User: The target is a bacterial HicA-family addiction module toxin: MPKIPQIKPRDVEKVLLKEGFVDRTTKSSHVVFVHKDGRRTVVPVHNKPVSTGTLRAILRQAKISVEDFLEEV
The starting binder is a nanobody: QVQLVESGGGLVQAGGSLRLSCAASGFTFDPIYMAWYRQAPGKEREWVAAIILDYGETKYADSVKGRFTISRDNAKNTVYLQMNSLKPEDTAVYYCYVLDGGRYWGQGTQVTVSA

Structure prediction before any mutation:
Amino acid sequence: MPKIPQIKPRDVEKVLLKEGFVDRTTKSSHVVFVHKDGRRTVVPVHNKPVSTGTLRAILRQAKISVEDFLEEV
Amino acid sequence: QVQLVESGGGLVQAGGSLRLSCAASGFTFDPIYMAWYRQAPGKEREWVAAIILDYGETKYADSVKGRFTISRDNAKNTVYLQMNSLKPEDTAVYYCYVLDGGRYWGQGTQVTVSA
Repeated sequence: MPKIPQIKPRDVEKVLLKEGFVDRTTKSSHVVFVHKDGRRTVVPVHNKPVSTGTLRAILRQAKISVEDFLEEV
Repeated sequence: QVQLVESGGGLVQAGGSLRLSCAASGFTFDPIYMAWYRQAPGKEREWVAAIILDYGETKYADSVKGRFTISRDNAKNTVYLQMNSLKPEDTAVYYCYVLDGGRYWGQGTQVTVSA
């Protein structure tokens, strides 16, 4: 398995923005990203690395493979 | 500490123009996404326009397309919103917003468009 580096929320946000998602929330502890094709995912608001489990959940909801994510980060 | 300083709001007649500025400071790196939101009395805060700083891509709400232009000055970490052909329904407090692992808001600047 490829080694997953320490990923911060800003790294995930960059990839989601590149993939056409936009930030749509103003009132929660999470940023809700929505794509015009109906995809959505949620990214936590903090500066700490994202756990592997959280990263996988974000990417699964966004339908982005871990491999594609790592190439774009 | 992150700071966002908005300027350029005011009172303008319908059909007129205003340019809003948002200067961002205190980031370790350049912000990745800057946007303008607005909130009219009794309404929820509404996304207006955004710029994805990594690629310079701009996006607009349908209600402002063709009238508003978002742009940036990379040397100053400053984003502008040029608002043309203003309508009374554009009346709102306009907020600068930055997304960079966290969410950061400016204090807001009032835009009032009179008939």
Where do they meet?

Reply: The target site has a helical stretch with Arg10, Glu13, Lys14, Leu17 and Lys18, a loop from Val22 to Thr26 that includes acidic Asp23, the strand residues Val31 and Phe33, and Val45 in another loop. The nanobody engages it through its three CDR loops and some framework. Numbering is sequential along each chain and follows no antibody scheme. Every structure here, and every gain, loss or tie, is a computed estimate rather than a measurement.

User: With the starting nanobody as the reference, what does Asp100Asn in its CDR3 do?

Reply: The mutant is a comparable predicted binder, so the reference stays. Binder Asp100 lies against target Arg10 and forms a salt bridge with it. Asparagine is similar in size but neutral, and makes a hydrogen bond instead, which suggests that the charge is dispensable.

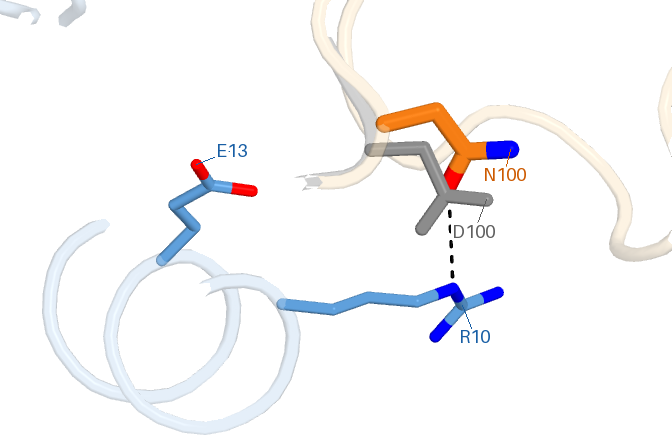
Asp100Asn is shown with the old side chain in gray, the new one in orange, and target Arg10 and Glu13 in blue. Here and below, any dashes link polar atoms that lie close in one sampled model; the text follows the consensus of the predictions, so the two can differ.

User: What about Asp100Gln/Arg103Val?

Reply: That is a poorer predicted binder. It gives up the salt bridge to target Arg10, and valine cannot reproduce the hydrogen bond from binder Arg103 to the backbone of target Ser28. The mutant cannot be placed reliably, and either mutation could be responsible.

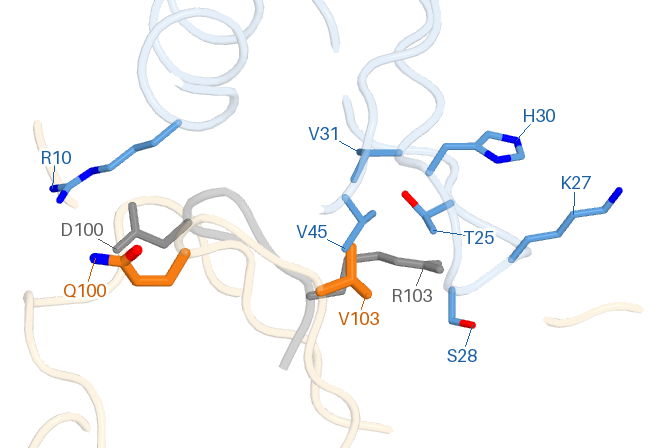
Asp100Gln/Arg103Val appears with target Arg10, Ser28 and Val31.

User: And Tyr97Asn/Leu99Phe, also in CDR3?

Reply: The pair makes a poorer predicted binder, with an uncertain pose. In the reference, Tyr97 hydrogen-bonds to target Asp23, while Leu99 nestles among target Glu13, Asp23, Val31 and Phe33. Asparagine may be too short to reach, or phenylalanine too bulky to fit.

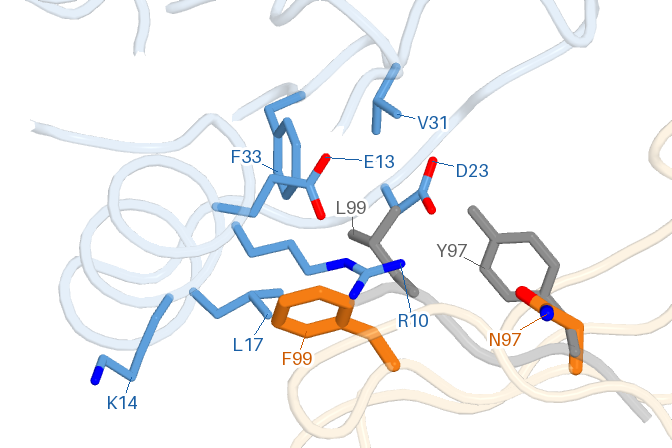
Tyr97Asn/Leu99Phe is drawn with target Glu13, Asp23, Val31 and Phe33.

User: How does Tyr33Arg in CDR1 fare?

Reply: It is a poorer predicted binder. Binder Tyr33 rests on target Leu17 and Asp23. Arginine could in principle pair with that aspartate, but no dependable pose emerges in this sequence to show anything making up for the lost ring.

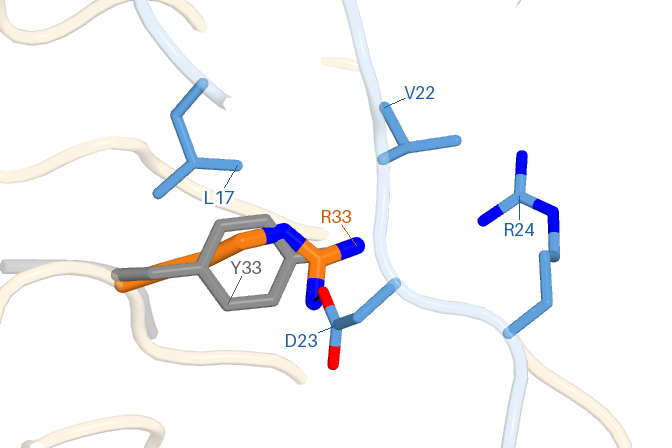
Tyr33Arg is shown beside target Leu17, Val22, Asp23 and Arg24.

User: What happens with Ile32Trp?

Reply: The result is a poorer predicted binder. Binder Ile32 fits against Arg10, Glu13, Lys14 and Leu17 on the target helix. Tryptophan is plausibly too large for that space, although its placement is unresolved.

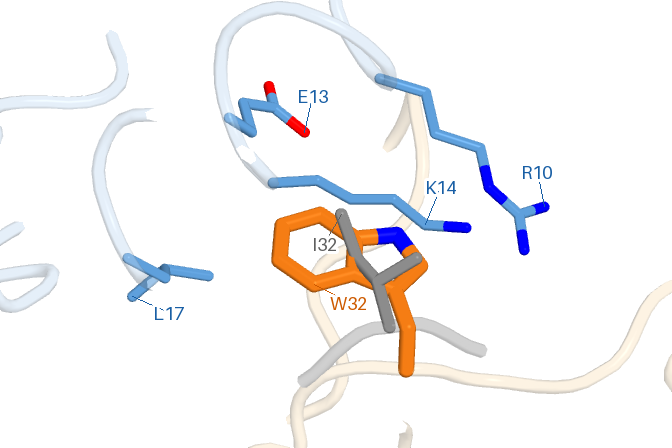
Ile32Trp appears with target Arg10, Glu13, Lys14 and Leu17.

User: And Phe29Asp/Ile32Leu?

Reply: This is a better predicted binder and becomes the reference. Binder Leu32 touches the same helix residues as isoleucine, and position 29 has no consistent target contact before or after, so the contacts do not explain the gain. Leucine's shape may suit the helix, or aspartate may complement its positive charges.

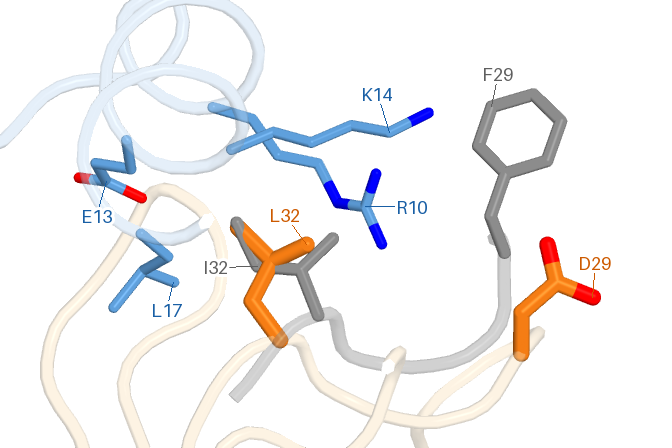
Phe29Asp/Ile32Leu is drawn with target Arg10, Glu13, Lys14 and Leu17.

User: From there, what does Gly102Arg/Arg103Gln do?

Reply: It gives a far poorer predicted binder with no reliable pose. In the reference, Gly102 just grazes target Val45, while Arg103 lies along target Thr25, Val31 and Val45 and hydrogen-bonds to the backbone of Thr26 and Ser28. Replacing glycine may distort CDR3, but its effect cannot be separated from that of the glutamine.

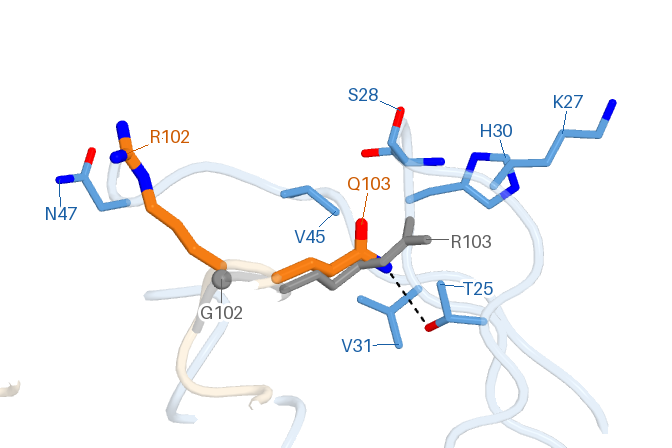
Gly102Arg/Arg103Gln is shown with target Thr25, Ser28, Val31 and Val45.

User: What about Ile52Thr/Arg103Gln?

Reply: This too is a far poorer predicted binder. Ile52 in the binder's CDR2 makes a hydrophobic contact with target Leu17, which the smaller, more polar threonine may weaken just as the long reach of binder Arg103 is lost. The new contacts are uncertain, and neither mutation can be singled out.

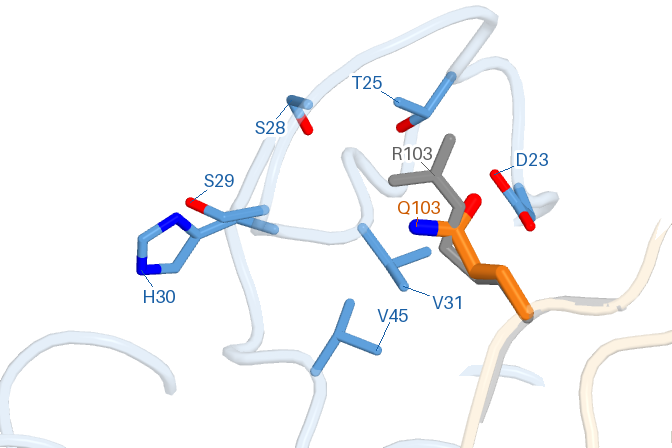
Arg103Gln, with the mutant laid onto the earlier design's pose, appears near target Thr25, Ser28, Val31 and Val45.

User: How does Asp100His/Gly101Asn compare?

Reply: It is a poorer predicted binder. His100 hydrogen-bonds to target Arg10 in place of the salt bridge. Asn101 loses glycine's backbone hydrogen bond to target Glu13 and only brushes target Arg10 and Asn47. Binder Leu32 also leaves target Leu17, and a new bond from binder Tyr37 to the backbone of target Asp23 apparently does not compensate.

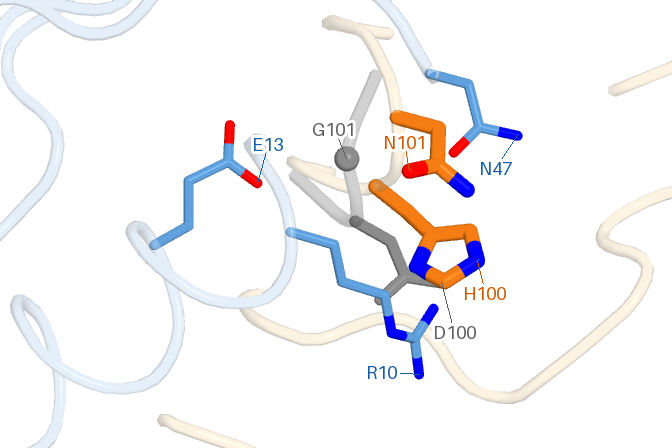
Asp100His/Gly101Asn is drawn with target Arg10, Glu13 and Asn47.

User: And Asp100Asn/Arg103Lys?

Reply: Predicted binding is about the same, so neither mutation is carried forward. Lys103 preserves arginine's contacts and adds a hydrogen bond to the backbone of target His30. Asn100 trades the salt bridge for a hydrogen bond to target Arg10, which binder Asp29 now touches. Both replacements seem to do much the same job as the originals.

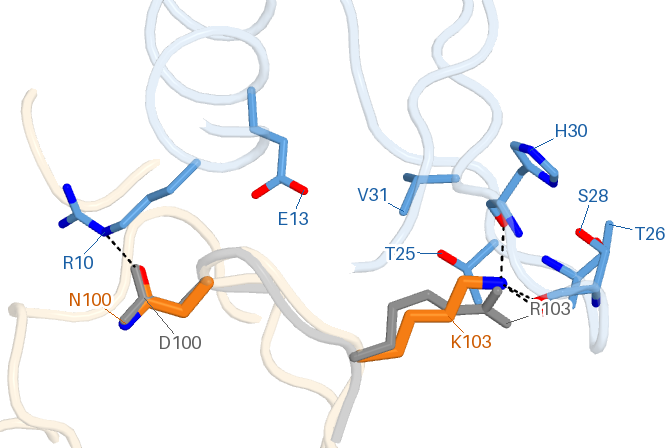
Asp100Asn/Arg103Lys appears with target Arg10, Thr26, Ser28 and His30.

User: What does Tyr33His/Ile52Met give?

Reply: A poorer predicted binder, whose position on the target is unclear. The reference's Tyr33 covers target Leu17, Val22 and Asp23 and hydrogen-bonds to the Asp23 backbone, while its Ile52 also meets Leu17. A smaller ring and a more flexible methionine may cover this patch less well.

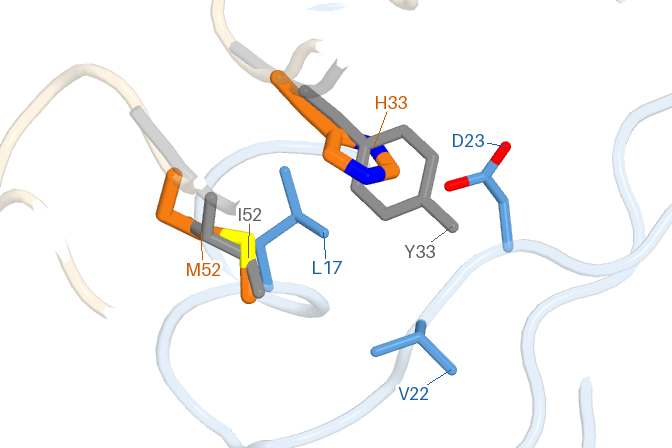
Tyr33His/Ile52Met is shown with target Leu17, Val22 and Asp23.

User: What about Tyr33Arg/Arg103Gln?

Reply: The mutant is a far better predicted binder and becomes the reference. Arg33 still lies against target Leu17 and Asp23 and now forms a salt bridge with Asp23. Gln103 hydrogen-bonds to the backbone of target Arg24 and Thr26 and keeps contact with Val31.

The surroundings adjust as well. Binder Asp29 gains a salt bridge to target Arg10, the binder's Gly102 backbone bonds to target Glu13, and target Leu17 passes from binder Leu32 to Leu99. Framework Tyr37 loses a bond to the backbone of target Thr25, and framework Trp47 leaves target Arg24.

Both mutations appear earlier in poorer predicted binders, so they may depend on each other, perhaps because together they relocate a positive charge toward target Asp23. However, the lone Tyr33Arg mutant also lacks Phe29Asp/Ile32Leu, which could matter too.

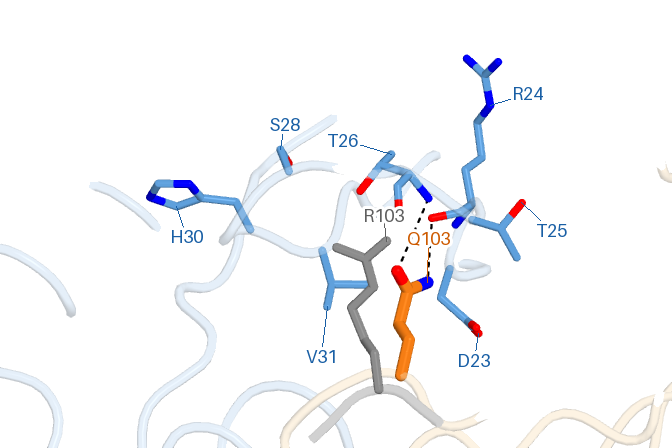
Arg103Gln is drawn with target Arg24, Thr25, Thr26 and Val31.

User: On that background, how does Leu99Lys/Gln103Arg fare?

Reply: It is a far poorer predicted binder and has no trustworthy pose. Binder Leu99 sits among target Glu13, Leu17, Asp23 and Phe33, where burying a lysine could be costly despite the nearby acids. Restoring Arg103 may also undo the arrangement that glutamine supports.

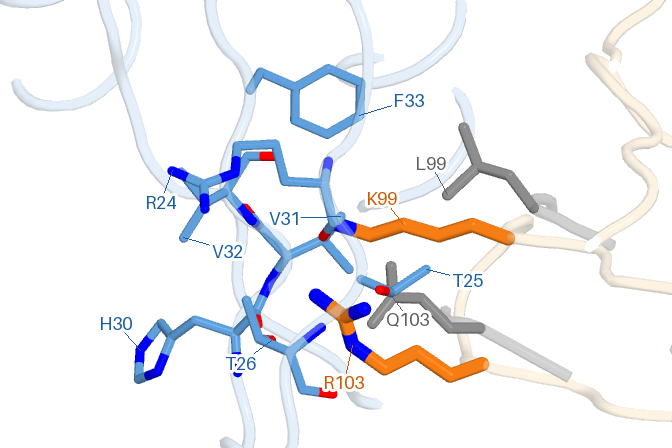
Leu99Lys/Gln103Arg, laid onto the earlier design's pose, appears with target Arg24, Thr26, Val31 and Phe33.

User: And Tyr97His/Gly101Trp?

Reply: These mutations make a far poorer predicted binder. The reference's Tyr97 touches target Thr25 and hydrogen-bonds to target Asp23, and its Gly101 backbone bonds to target Glu13. Histidine may fall short and tryptophan may crowd the loop, though there is no firm pose to confirm either.

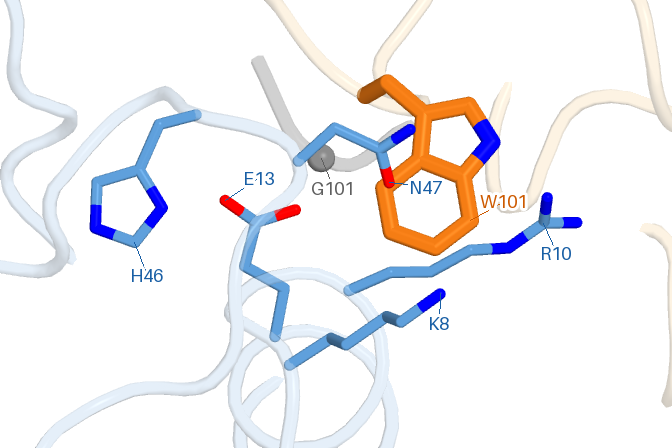
Gly101Trp is shown with target Arg10, Glu13, His46 and Asn47.

User: What does Leu32Glu do?

Reply: It yields a far poorer predicted binder that cannot be placed with confidence. Binder Leu32 leans on target Arg10, Glu13 and Lys14. Although these residues are charged, their carbon stems offer a nonpolar surface. Glutamate probably suits it badly and may also be repelled by Glu13.

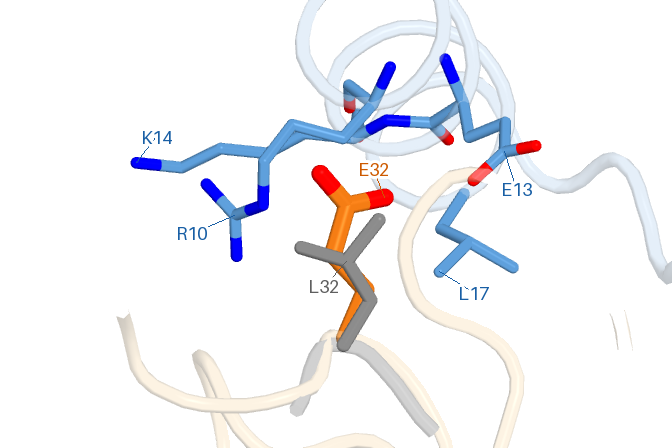
Leu32Glu, laid onto the earlier design's pose, is drawn with target Arg10, Glu13, Lys14 and Leu17.

User: How does Asp100Asn behave in the current reference?

Reply: Here it is a better predicted binder, and the mutant becomes the reference. A hydrogen bond again replaces the salt bridge to target Arg10, and binder Asp29 loses its own salt bridge to that residue. The contacts alone do not explain the gain. A neutral amide may be cheaper to bury in this rearranged interface, which would fit its lack of benefit on earlier backgrounds.

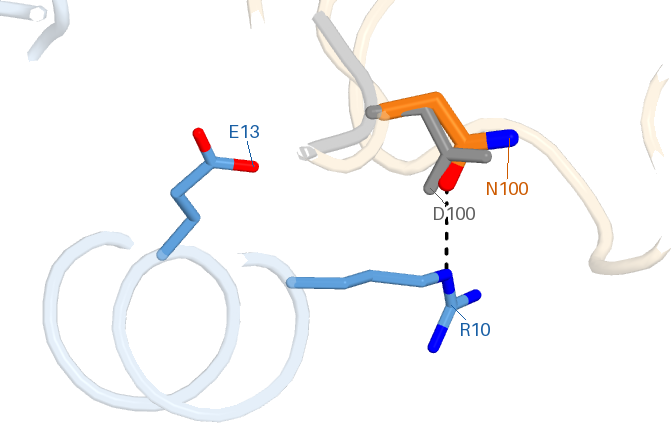
Asp100Asn appears beside target Arg10 and Glu13.

User: What about Leu99Tyr/Gln103Trp?

Reply: That is a far poorer predicted binder. Tyr99 gains a hydrogen bond to target Glu13 and exchanges target Leu17 for Val31. Trp103 rests on target Thr25 and Val31 but lacks glutamine's bonds to the target backbone. Binder Leu32 and Ile52 pick up target Leu17, while binder Arg33 loses its packing against Leu17 and Asp23, and binder Tyr37 leaves target Thr25. The large rings seem to make contacts at the expense of more useful ones.

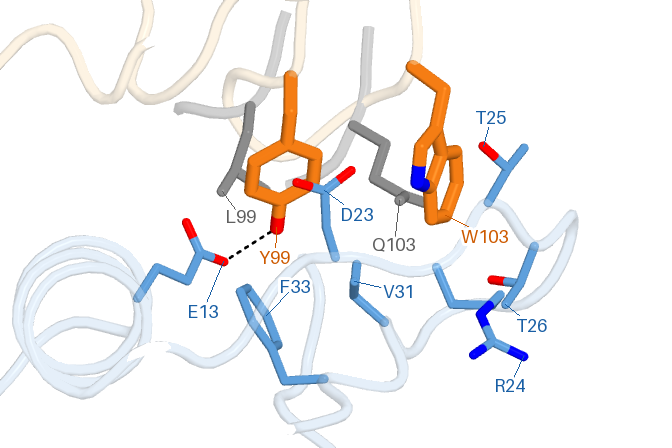
Leu99Tyr/Gln103Trp is shown with target Glu13, Thr25, Val31 and Phe33.

User: And Gln103Thr alone?

Reply: It is a poorer predicted binder. Threonine still touches target Val31, as binder Leu99 now does, but the hydrogen bonds to the backbone of target Arg24 and Thr26 disappear. This suggests that position 103 needs length as well as polarity.

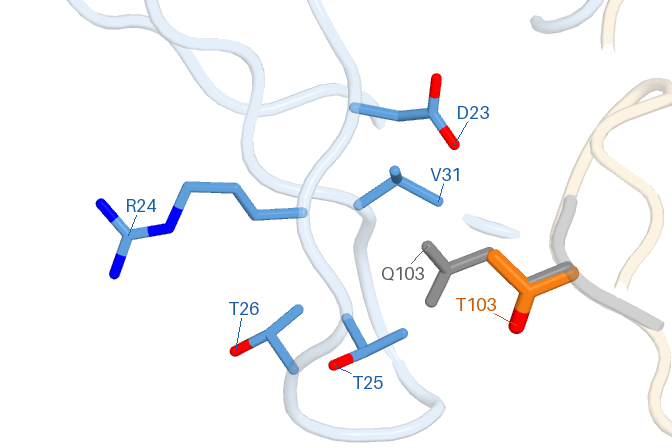
Gln103Thr is drawn with target Arg24, Thr26 and Val31.

User: What happens with Gly101Pro?

Reply: The mutant is a far poorer predicted binder, with an unresolved pose. The backbone of binder Gly101 hydrogen-bonds to target Glu13. Proline has no backbone NH to donate and restricts the loop's shape, and either could account for the loss.

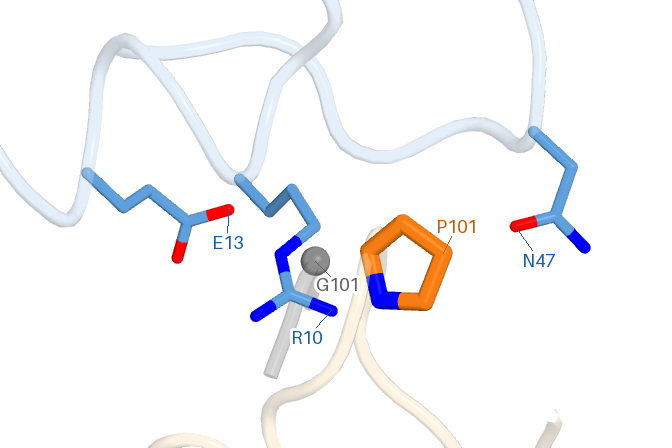
Gly101Pro appears with target Arg10, Glu13 and Asn47.

User: Which design is best overall?

Reply: The one carrying Phe29Asp/Ile32Leu/Tyr33Arg/Asp100Asn/Arg103Gln. It is a far better predicted binder than the starting nanobody, and its interface is modelled with confidence.

Its sequence is: QVQLVESGGGLVQAGGSLRLSCAASGFTDDPLRMAWYRQAPGKEREWVAAIILDYGETKYADSVKGRFTISRDNAKNTVYLQMNSLKPEDTAVYYCYVLNGGQYWGQGTQVTVSA

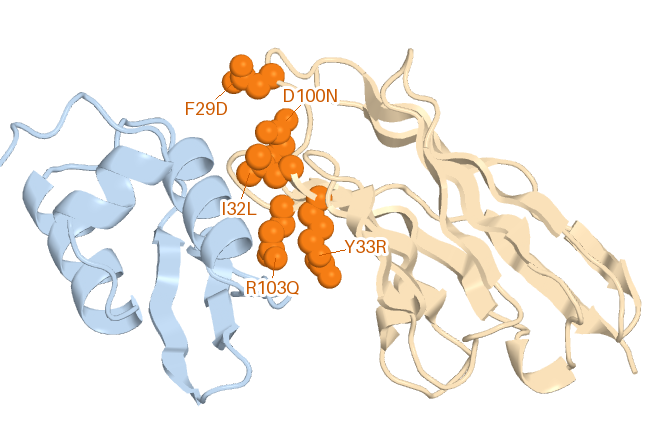
The whole final complex is shown with the target in pale blue, the binder in pale orange, and side chains that differ from the start as orange spheres.

User: What does this target want from a binder?

Reply: The predictions favor medium-sized aliphatic side chains surrounded by well-placed polar groups. Binder Leu32 covers the stems of target Arg10, Glu13 and Lys14, and binder Leu99 reaches target Leu17 and Phe33. Target Asp23 takes a salt bridge from binder Arg33 and a hydrogen bond from binder Tyr97. Arg33 is favored in combination with Gln103, whose amide reaches the backbone of target Arg24 and Thr26.

At the helix, glycines at binder positions 101 and 102 present their backbones to target Glu13. Neutral binder Asn100 suits target Arg10 in this setting, with binder Asp29 and the Asp30 backbone alongside.

The predictions argue against tryptophan or glutamate at binder position 32, replacing Gly101, and a short side chain at 103. Charged or aromatic residues at 99, shorter ones at 97 and arginine at 102 also look unfavorable, though that evidence comes only from paired mutations. Opposite charge alone does not ensure a predicted gain, since its value depends on the residues around it.